Student: How does a binder grip a site where charged side chains, which prefer water, lie beside greasy ones, which avoid it? The target is an unannotated protein from a freshwater metagenome, possibly just one domain, and the binder is a nanobody.

Target: MAPVQVRGIPVAEAFEPYLLDLVKKFKKAGIRADIDTSDDRMQKKIRNAQLEKIPYMMIVGEDDQKAGTVSFRYRNGDQKNGINVDQAIEEILLAIKNRTQI

Starting binder: EVQLVESGGGLVQPGGSLRLSCAASGSISGDGYMAWYRQAPGKGRELVAGIFDGNFTAYADSVKGRFTISRDNAKNTLYLQMNSLRPEDTAVYYCAFDEFDTRKGRFDTYWGQGTLVTVSS

Folding the sequences together gives this model.
């Protein structure tokens, strides 16, 4: 069972502040979230999240930052991109409520 | 654009072996992440094995020690050697290639059409 539900993965240093703010918002909403701020390459951060079986990898790029949106990669290889932040929180909370395991 | 074509699936008895291949066409980055996923009837798709740079692999617990992922960069081909097959390994196996687009903040993921593996006595 994975204690962290949402892992922020900064693909460049420039996106860390935005991701940190998102993690705080997710935590305030009751979601177990963190961020990988290590100096590792992005591909290693992704691999580590997969090994920890993190259900939601939270990722942002320039377009997300400009639009105030967020993107997710799931364990099954699916992704949802450019999601409104409040909507994403609502959907994840509903998914947690509807199943007790991830 | 990248196209992926899986092959090597088939019907095999428990304890048997199969080798899956995934031929990639188009421009493939050596930094890209390649993986095998599978989807059994009535179940969600799950990661089986992943590899990048030839040095970093990940395996699902259920296949560890039985399956080996490898990549031949000269041939742009991903392999999955499946040994000691069990009925629960029955699934459609998909090859995937991930490139990350930093500007968009998302993966450009390419999927093959899948190859069926049936393990049955």
């Amino acid at each position: 069972m994975a204690p962290v539900q949402v892992r922020g993965i900064p693909v460049a240093e420039a996106f860390e502040p935005y991701l940190l703010d998102l993690v705080k918002k997710f935590k305030k909403a009751g979601i177990r979230a963190d961020i990988d701020t290590s100096d590792d390459r992005m591909q290693k951060k992704i691999r580590n999240a997969q090994l920890e079986k993190i259900p939601y990898m939270m990722i942002v790029g320039e377009d997300d930052q400009k639009a105030g949106t967020v993107s997710f990669r799931y364990r099954n290889g699916d992704q949802k991109n450019g999601i409104n932040v409040d909507q994403a929180i609502e959907e994840i909370l509903l998914a947690i409520k509807n199943r007790t395991q991830i | 654009e990248v196209q992926l074509v899986e092959s090597g699936g088939g019907l095999v008895q428990p304890g048997g072996s199969l080798r899956l291949s995934c031929a990639a066409s188009g421009s493939i980055s050596g930094d890209g992440y390649m993986a095998w996923y599978r989807q059994a009837p009535g179940k969600g798709r799950e990661l089986v094995a992943g590899i990048f740079d030839g040095n970093f692999t990940a395996y699902a617990d259920s296949v560890k020690g039985r399956f080996t992922i490898s990549r031949d960069n000269a041939k742009n081909t991903l392999y999955l050697q499946m040994n000691s097959l069990r009925p629960e390994d029955t699934a459609v196996y998909y090859c995937a290639f991930d490139e990350f687009d930093t500007r968009k903040g998302r993966f450009d993921t390419y999927w093959g059409q899948g190859t069926l593996v049936t393990v049955s006595s």

Tutor: Each contact has to repay the water it displaces. Every structure and outcome here is computed, and none is measured. Numbering runs sequentially along each chain, with no antibody scheme. Each round makes changes to the binder and compares the result with the incumbent, the best design so far.

Student: Are F52→Y and F56→V, in CDR2, expected to keep, gain or lose binding?

Tutor: Likely to keep it, so the start remains the incumbent. F52 lies against target Q43 and R47, whereas Y52 lies against R41, Q43 and K44. V56 nearly loses the contact F56 makes with target R47, suggesting that this ring contributes little.

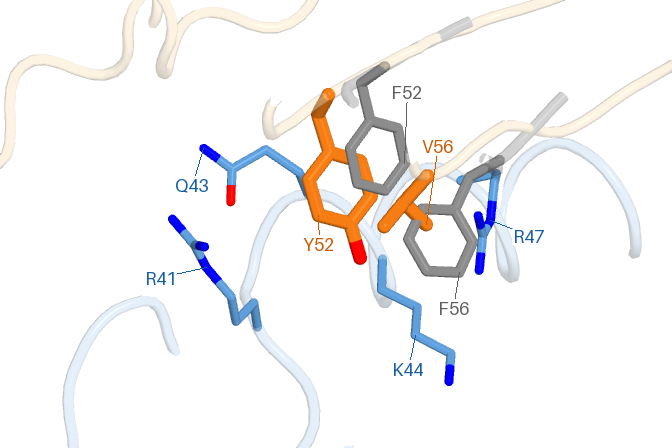
F52→Y and F56→V near target R41, Q43, K44 and R47, with old side chains gray, new ones orange and target residues blue. Here and below, any dashes link polar atoms that lie close in one sampled model; the text goes by what most predictions agree on, which may be fewer bonds.

Student: How would you label D98→E with R106→E, in CDR3: beneficial, detrimental or neutral?

Tutor: Neutral, by prediction. The longer E98 retains D98's salt bridge to target R73 and also reaches R47, without evident profit. Position 106 rests on target N81 with either charge.

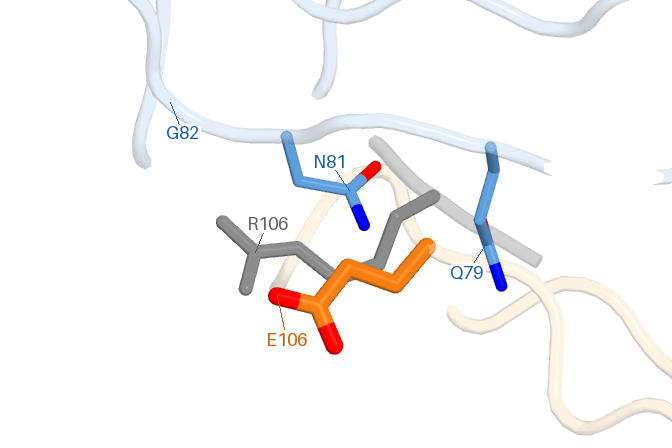
R106→E near target Q79, N81 and G82.

Student: Would F100→W and R106→K make the binder better?

Tutor: Probably not; it looks unchanged. W100 covers the same greasy target residues as F100, namely V11, M42 and I59, so either ring seems to serve. K106 loosens the contact with target N81.

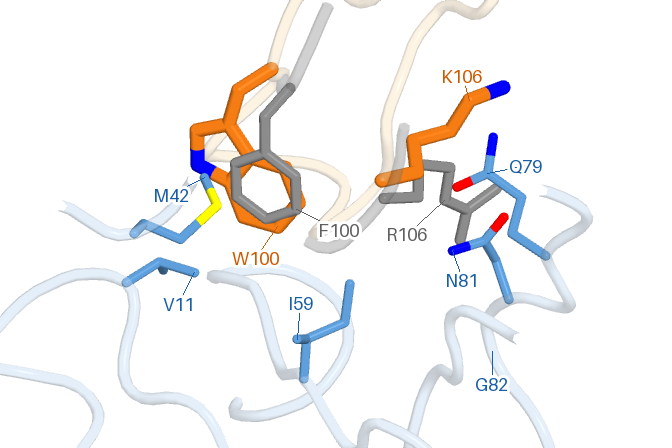
F100→W and R106→K near target V11, M42, I59, Q79 and N81.

Student: Does G105→P, in CDR3, make it stickier?

Tutor: No, it is predicted to be less sticky. Glycine skims target I59, V60, G61 and S71, while proline presses on V11 and G61. Despite that closer contact, the loop may need glycine's small size or backbone freedom.

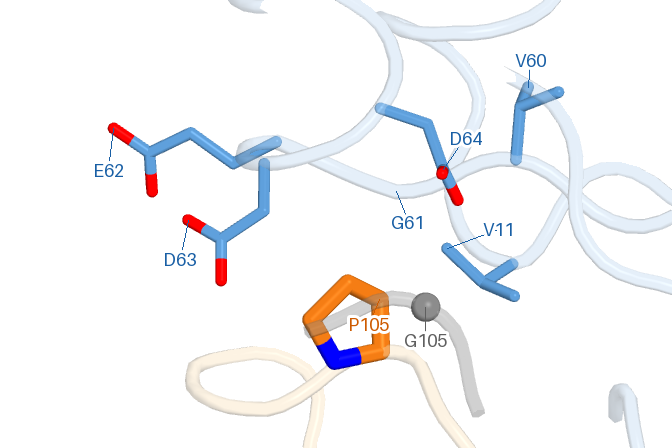
G105→P near target V11, V60 and G61.

Student: Any binding penalty from R106→F?

Tutor: None predicted, and no bonus either. The ring keeps arginine's contact with target N81 and adds Q79, but these polar neighbours probably offer a greasy group little reward.

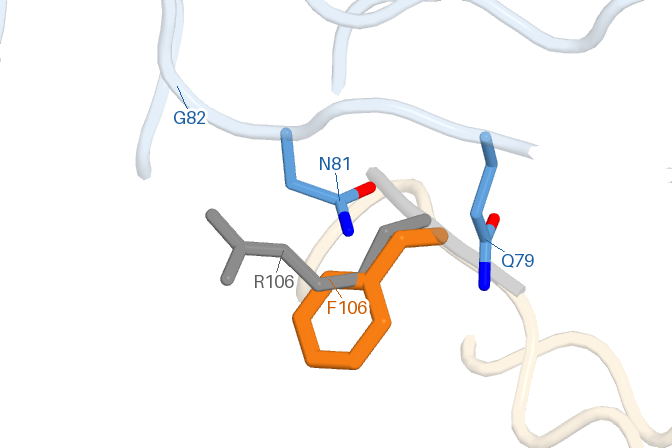
R106→F near target Q79, N81 and G82.

Student: Should D98→E with R106→P keep, gain or lose binding?

Tutor: Likely to keep it. E98 again pairs with target R47 as well as R73, and P106 still meets N81, though binder F100 slips off target I59. Position 106 appears very tolerant.

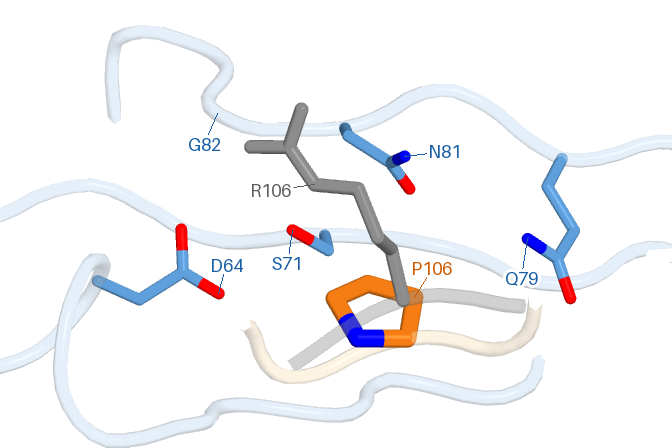
R106→P near target Q79, N81 and G82.

Student: Which label fits Y33→E, in CDR1?

Tutor: Beneficial, the predictions say, and this becomes the incumbent. Tyrosine's hydrogen bond to target Q50 goes, and glutamate only brushes Q43 and R47. Those contacts don't explain the gain, but an acid may suit the positive charge around target R47.

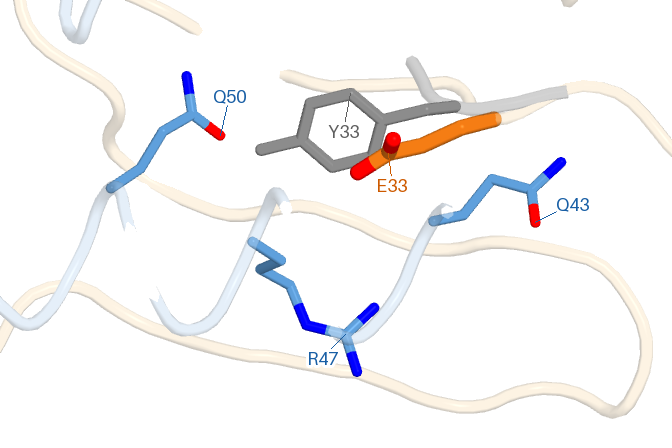
Y33→E near target Q43, R47 and Q50.

Student: Would F52→D and F56→D improve on that?

Tutor: Probably, yes, and both join E33 in the incumbent. F52 rests on target R41, K44 and R47, while F56 hardly reaches R47. D52 makes only light contact, but D56 forms salt bridges with target K44 and R47, and binder E46 gains one with target K53. Acids plausibly suit this basic patch better than rings, though neither change is tested alone.

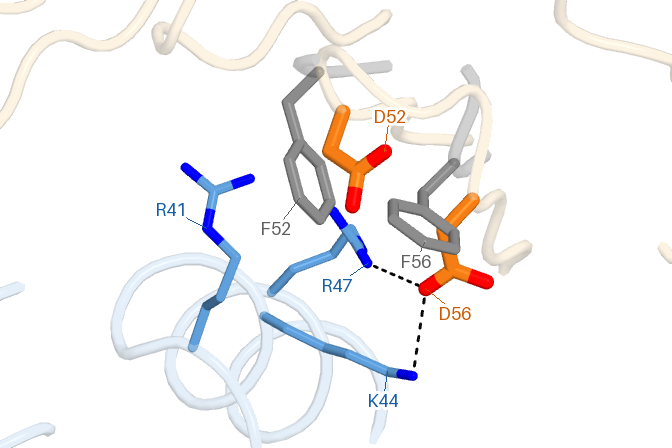
F52→D and F56→D near target R41, K44 and R47.

Student: Does R103→N, in CDR3, make it stickier?

Tutor: No, about equally sticky in the model. Both residues hydrogen-bond to target E62 backbone to backbone, which may be why the side chain matters little.

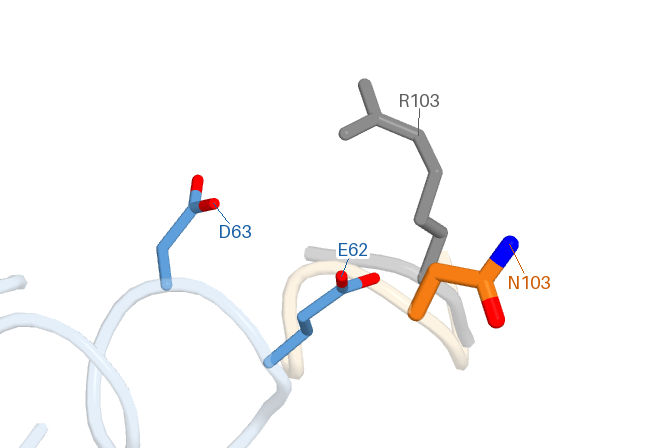
R103→N near target E62 and D63.

Student: Any penalty from G105→M?

Tutor: Yes, a predicted penalty. Where glycine grazes target I59 and G61, methionine reaches V11 and F15, and binder Y37 loses its hydrogen bond to target R73. The added bulk may shift how the binder sits.

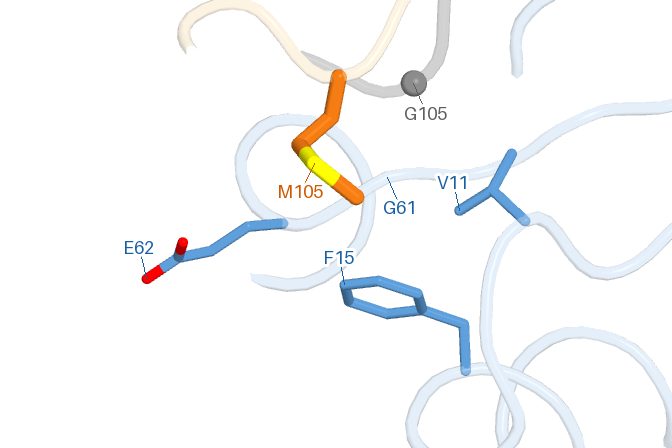
G105→M near target V11, F15 and G61.

Student: What is expected of G50→I, in CDR2, with D98→R?

Tutor: Likely to lose binding. I50 presses on target R47 and Q50, where glycine scarcely meets R47. R98 hydrogen-bonds to the backbone of target G77, but replaces the salt bridge to R73 with a like charge beside it. Binder E33 switches from target R47 to R73, and binder Y37 and E46 lose their polar links. Repulsion is a plausible cause, but I50 may share the blame.

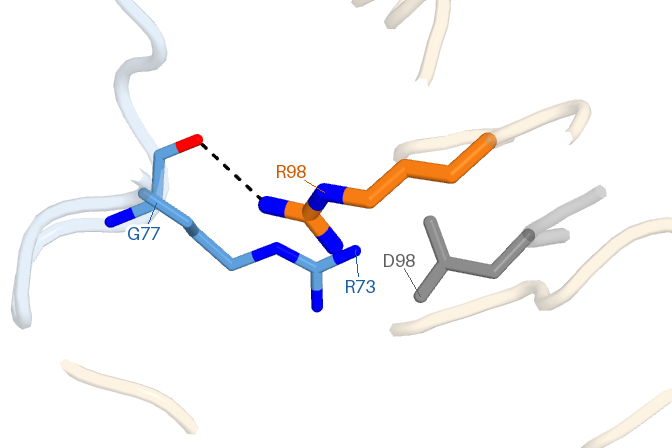
D98→R near target R73 and G77.

Student: And your label for I51→P, in CDR2, with D98→Y?

Tutor: Detrimental, by a large predicted margin. P51 turns a faint contact with target R47 into packing and a backbone hydrogen bond. Y98 lies against target R73 and bonds to G77's backbone, but cannot form a salt bridge. Binder E33 and E46 lose theirs too. Both the missing acid and proline's backbone restriction could contribute.

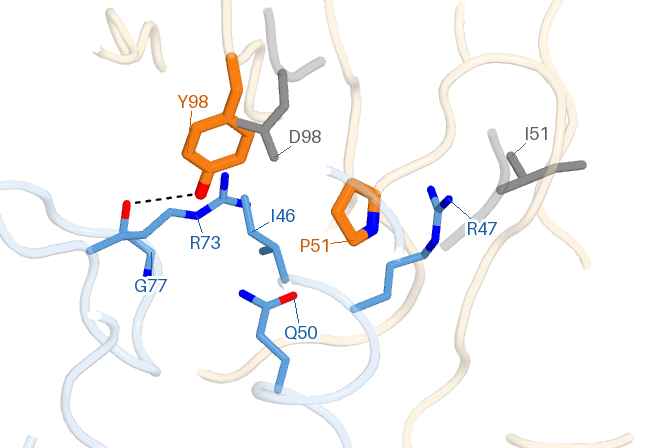
D98→Y and I51→P near target R47, Q50, R73 and G77.

Student: Would Y59→M, in CDR2, make the binder better?

Tutor: Probably not; it looks unchanged. Either side chain only grazes target L51, so little seems to be at stake.

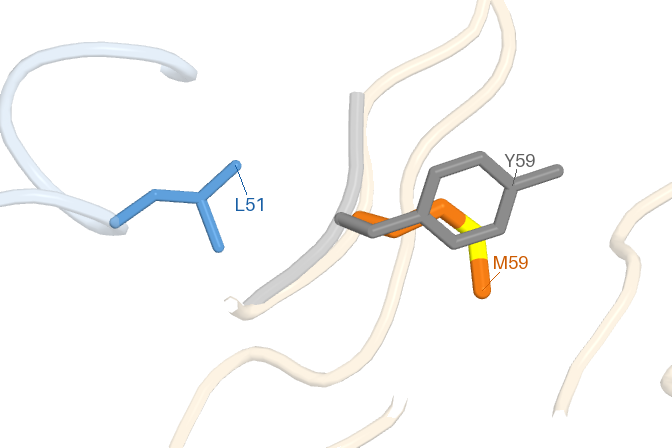
Y59→M near target L51.

Student: Does F107→W, in CDR3, make it stickier?

Tutor: No, the prediction is less sticky. Tryptophan keeps phenylalanine's contacts with target M42, I46, I59 and R73 and its backbone bond to Q79, and adds packing on Q79. Yet binder E46 loses its bridge to target K53. Perhaps the larger ring nudges the binder out of position.

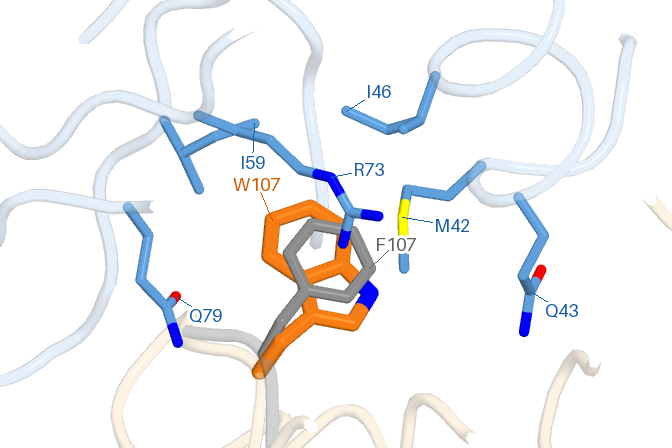
F107→W near target M42, I46, I59, R73 and Q79.

Student: Any penalty from G32→D, in CDR1, with A58→G, in CDR2?

Tutor: None; the model shows a bonus, and both enter the incumbent. G32 has no steady contact, D32 just brushes target Q43, and G58 eases alanine's contact with target R47. The new bonds form nearby: binder D31 pairs with target R41, and binder D56 gains packing on target K44 and a backbone hydrogen bond to R47. Extra negative charge, extra room or both may let the loops settle.

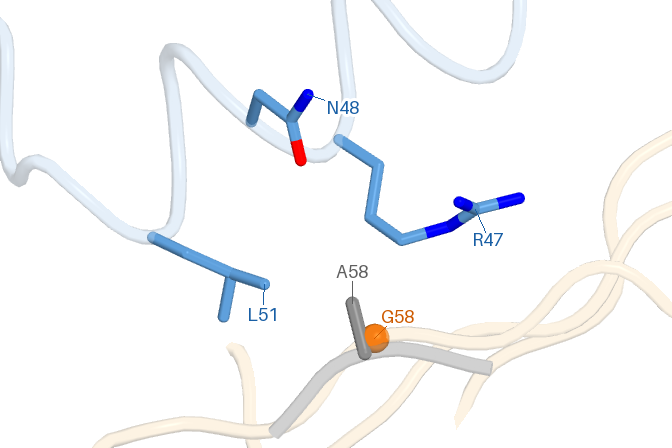
A58→G near target R47, N48 and L51.

Student: Are E33→N and D53→L, in CDR1 and CDR2, expected to keep, gain or lose binding?

Tutor: Likely to lose it. N33 still meets target Q43, but offers R47 a hydrogen bond in place of a salt bridge. L53 gives up aspartate's bridge to target R41. Lost charge pairing probably explains the drop, though the two effects can't be separated.

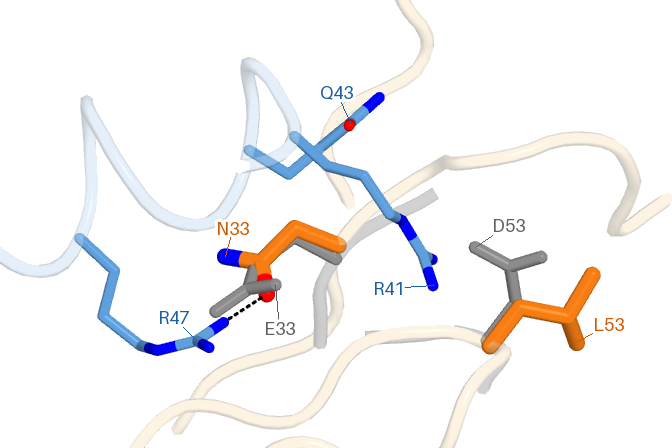
E33→N and D53→L near target R41, Q43 and R47.

Student: Which label goes to G50→I with G105→T?

Tutor: Detrimental, and heavily so in the prediction. Both glycines touch the target only lightly. I50 leans on target R47, while T105 meets V11 and F15 and hydrogen-bonds to E62's backbone. Meanwhile binder D56 and E46 lose their bridges to target K44 and K53. Crowding at either position could be responsible.

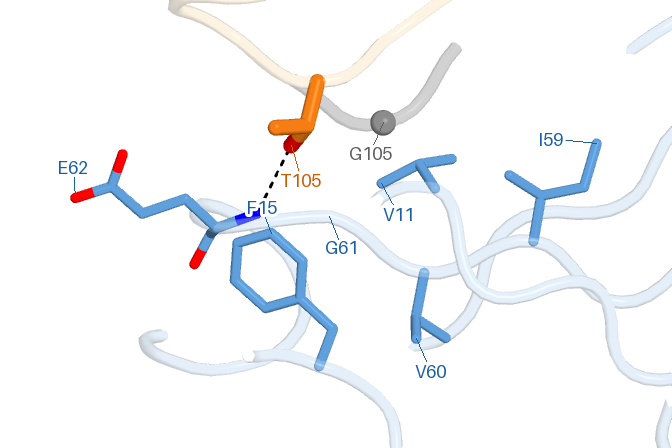
G105→T near target V11, F15, G61 and E62.

Student: Which design comes out best overall?

Tutor: The one carrying G32→D, Y33→E, F52→D, F56→D and A58→G. It is predicted to bind far better than the start, with a confidently modelled interface.

Final binder: EVQLVESGGGLVQPGGSLRLSCAASGSISGDDEMAWYRQAPGKGRELVAGIDDGNDTGYADSVKGRFTISRDNAKNTLYLQMNSLRPEDTAVYYCAFDEFDTRKGRFDTYWGQGTLVTVSS

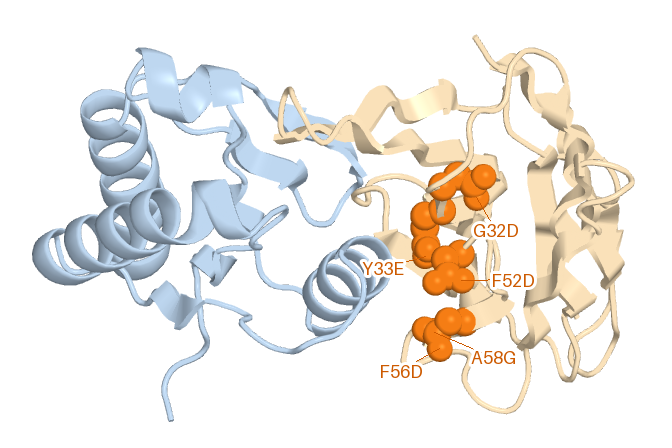
The whole final complex, with the target pale blue, the binder pale orange and side chains that differ from the start as orange spheres.

Student: So what does this target want from a binder?

Tutor: The predictions favor acids facing target R41, K44 and R47, supplied by binder D31, E33, D52, D53 and D56. They also favor an acid at binder 98 for target R73. Against the greasy patch of target V11, M42 and I46, they favor aromatic rings: phenylalanine or tryptophan at binder 100, and phenylalanine at 107.

Framework residues Y37, R45, E46, L47 and W111 also hold the modelled interface, including salt bridges from binder R45 to target D78 and from binder E46 to target K53, but no round changes them. Binder positions 59, 103 and 106 tolerate the replacements tried.

The predictions argue against replacing binder G105 or enlarging F107. Less certainly, since those changes come in pairs, they disfavor bulk at binder 50, proline at 51 and removing the acids at 33, 53 or 98. Extra contact alone is a poor guide here; the predictions favor matching charges while leaving the loops room to fit.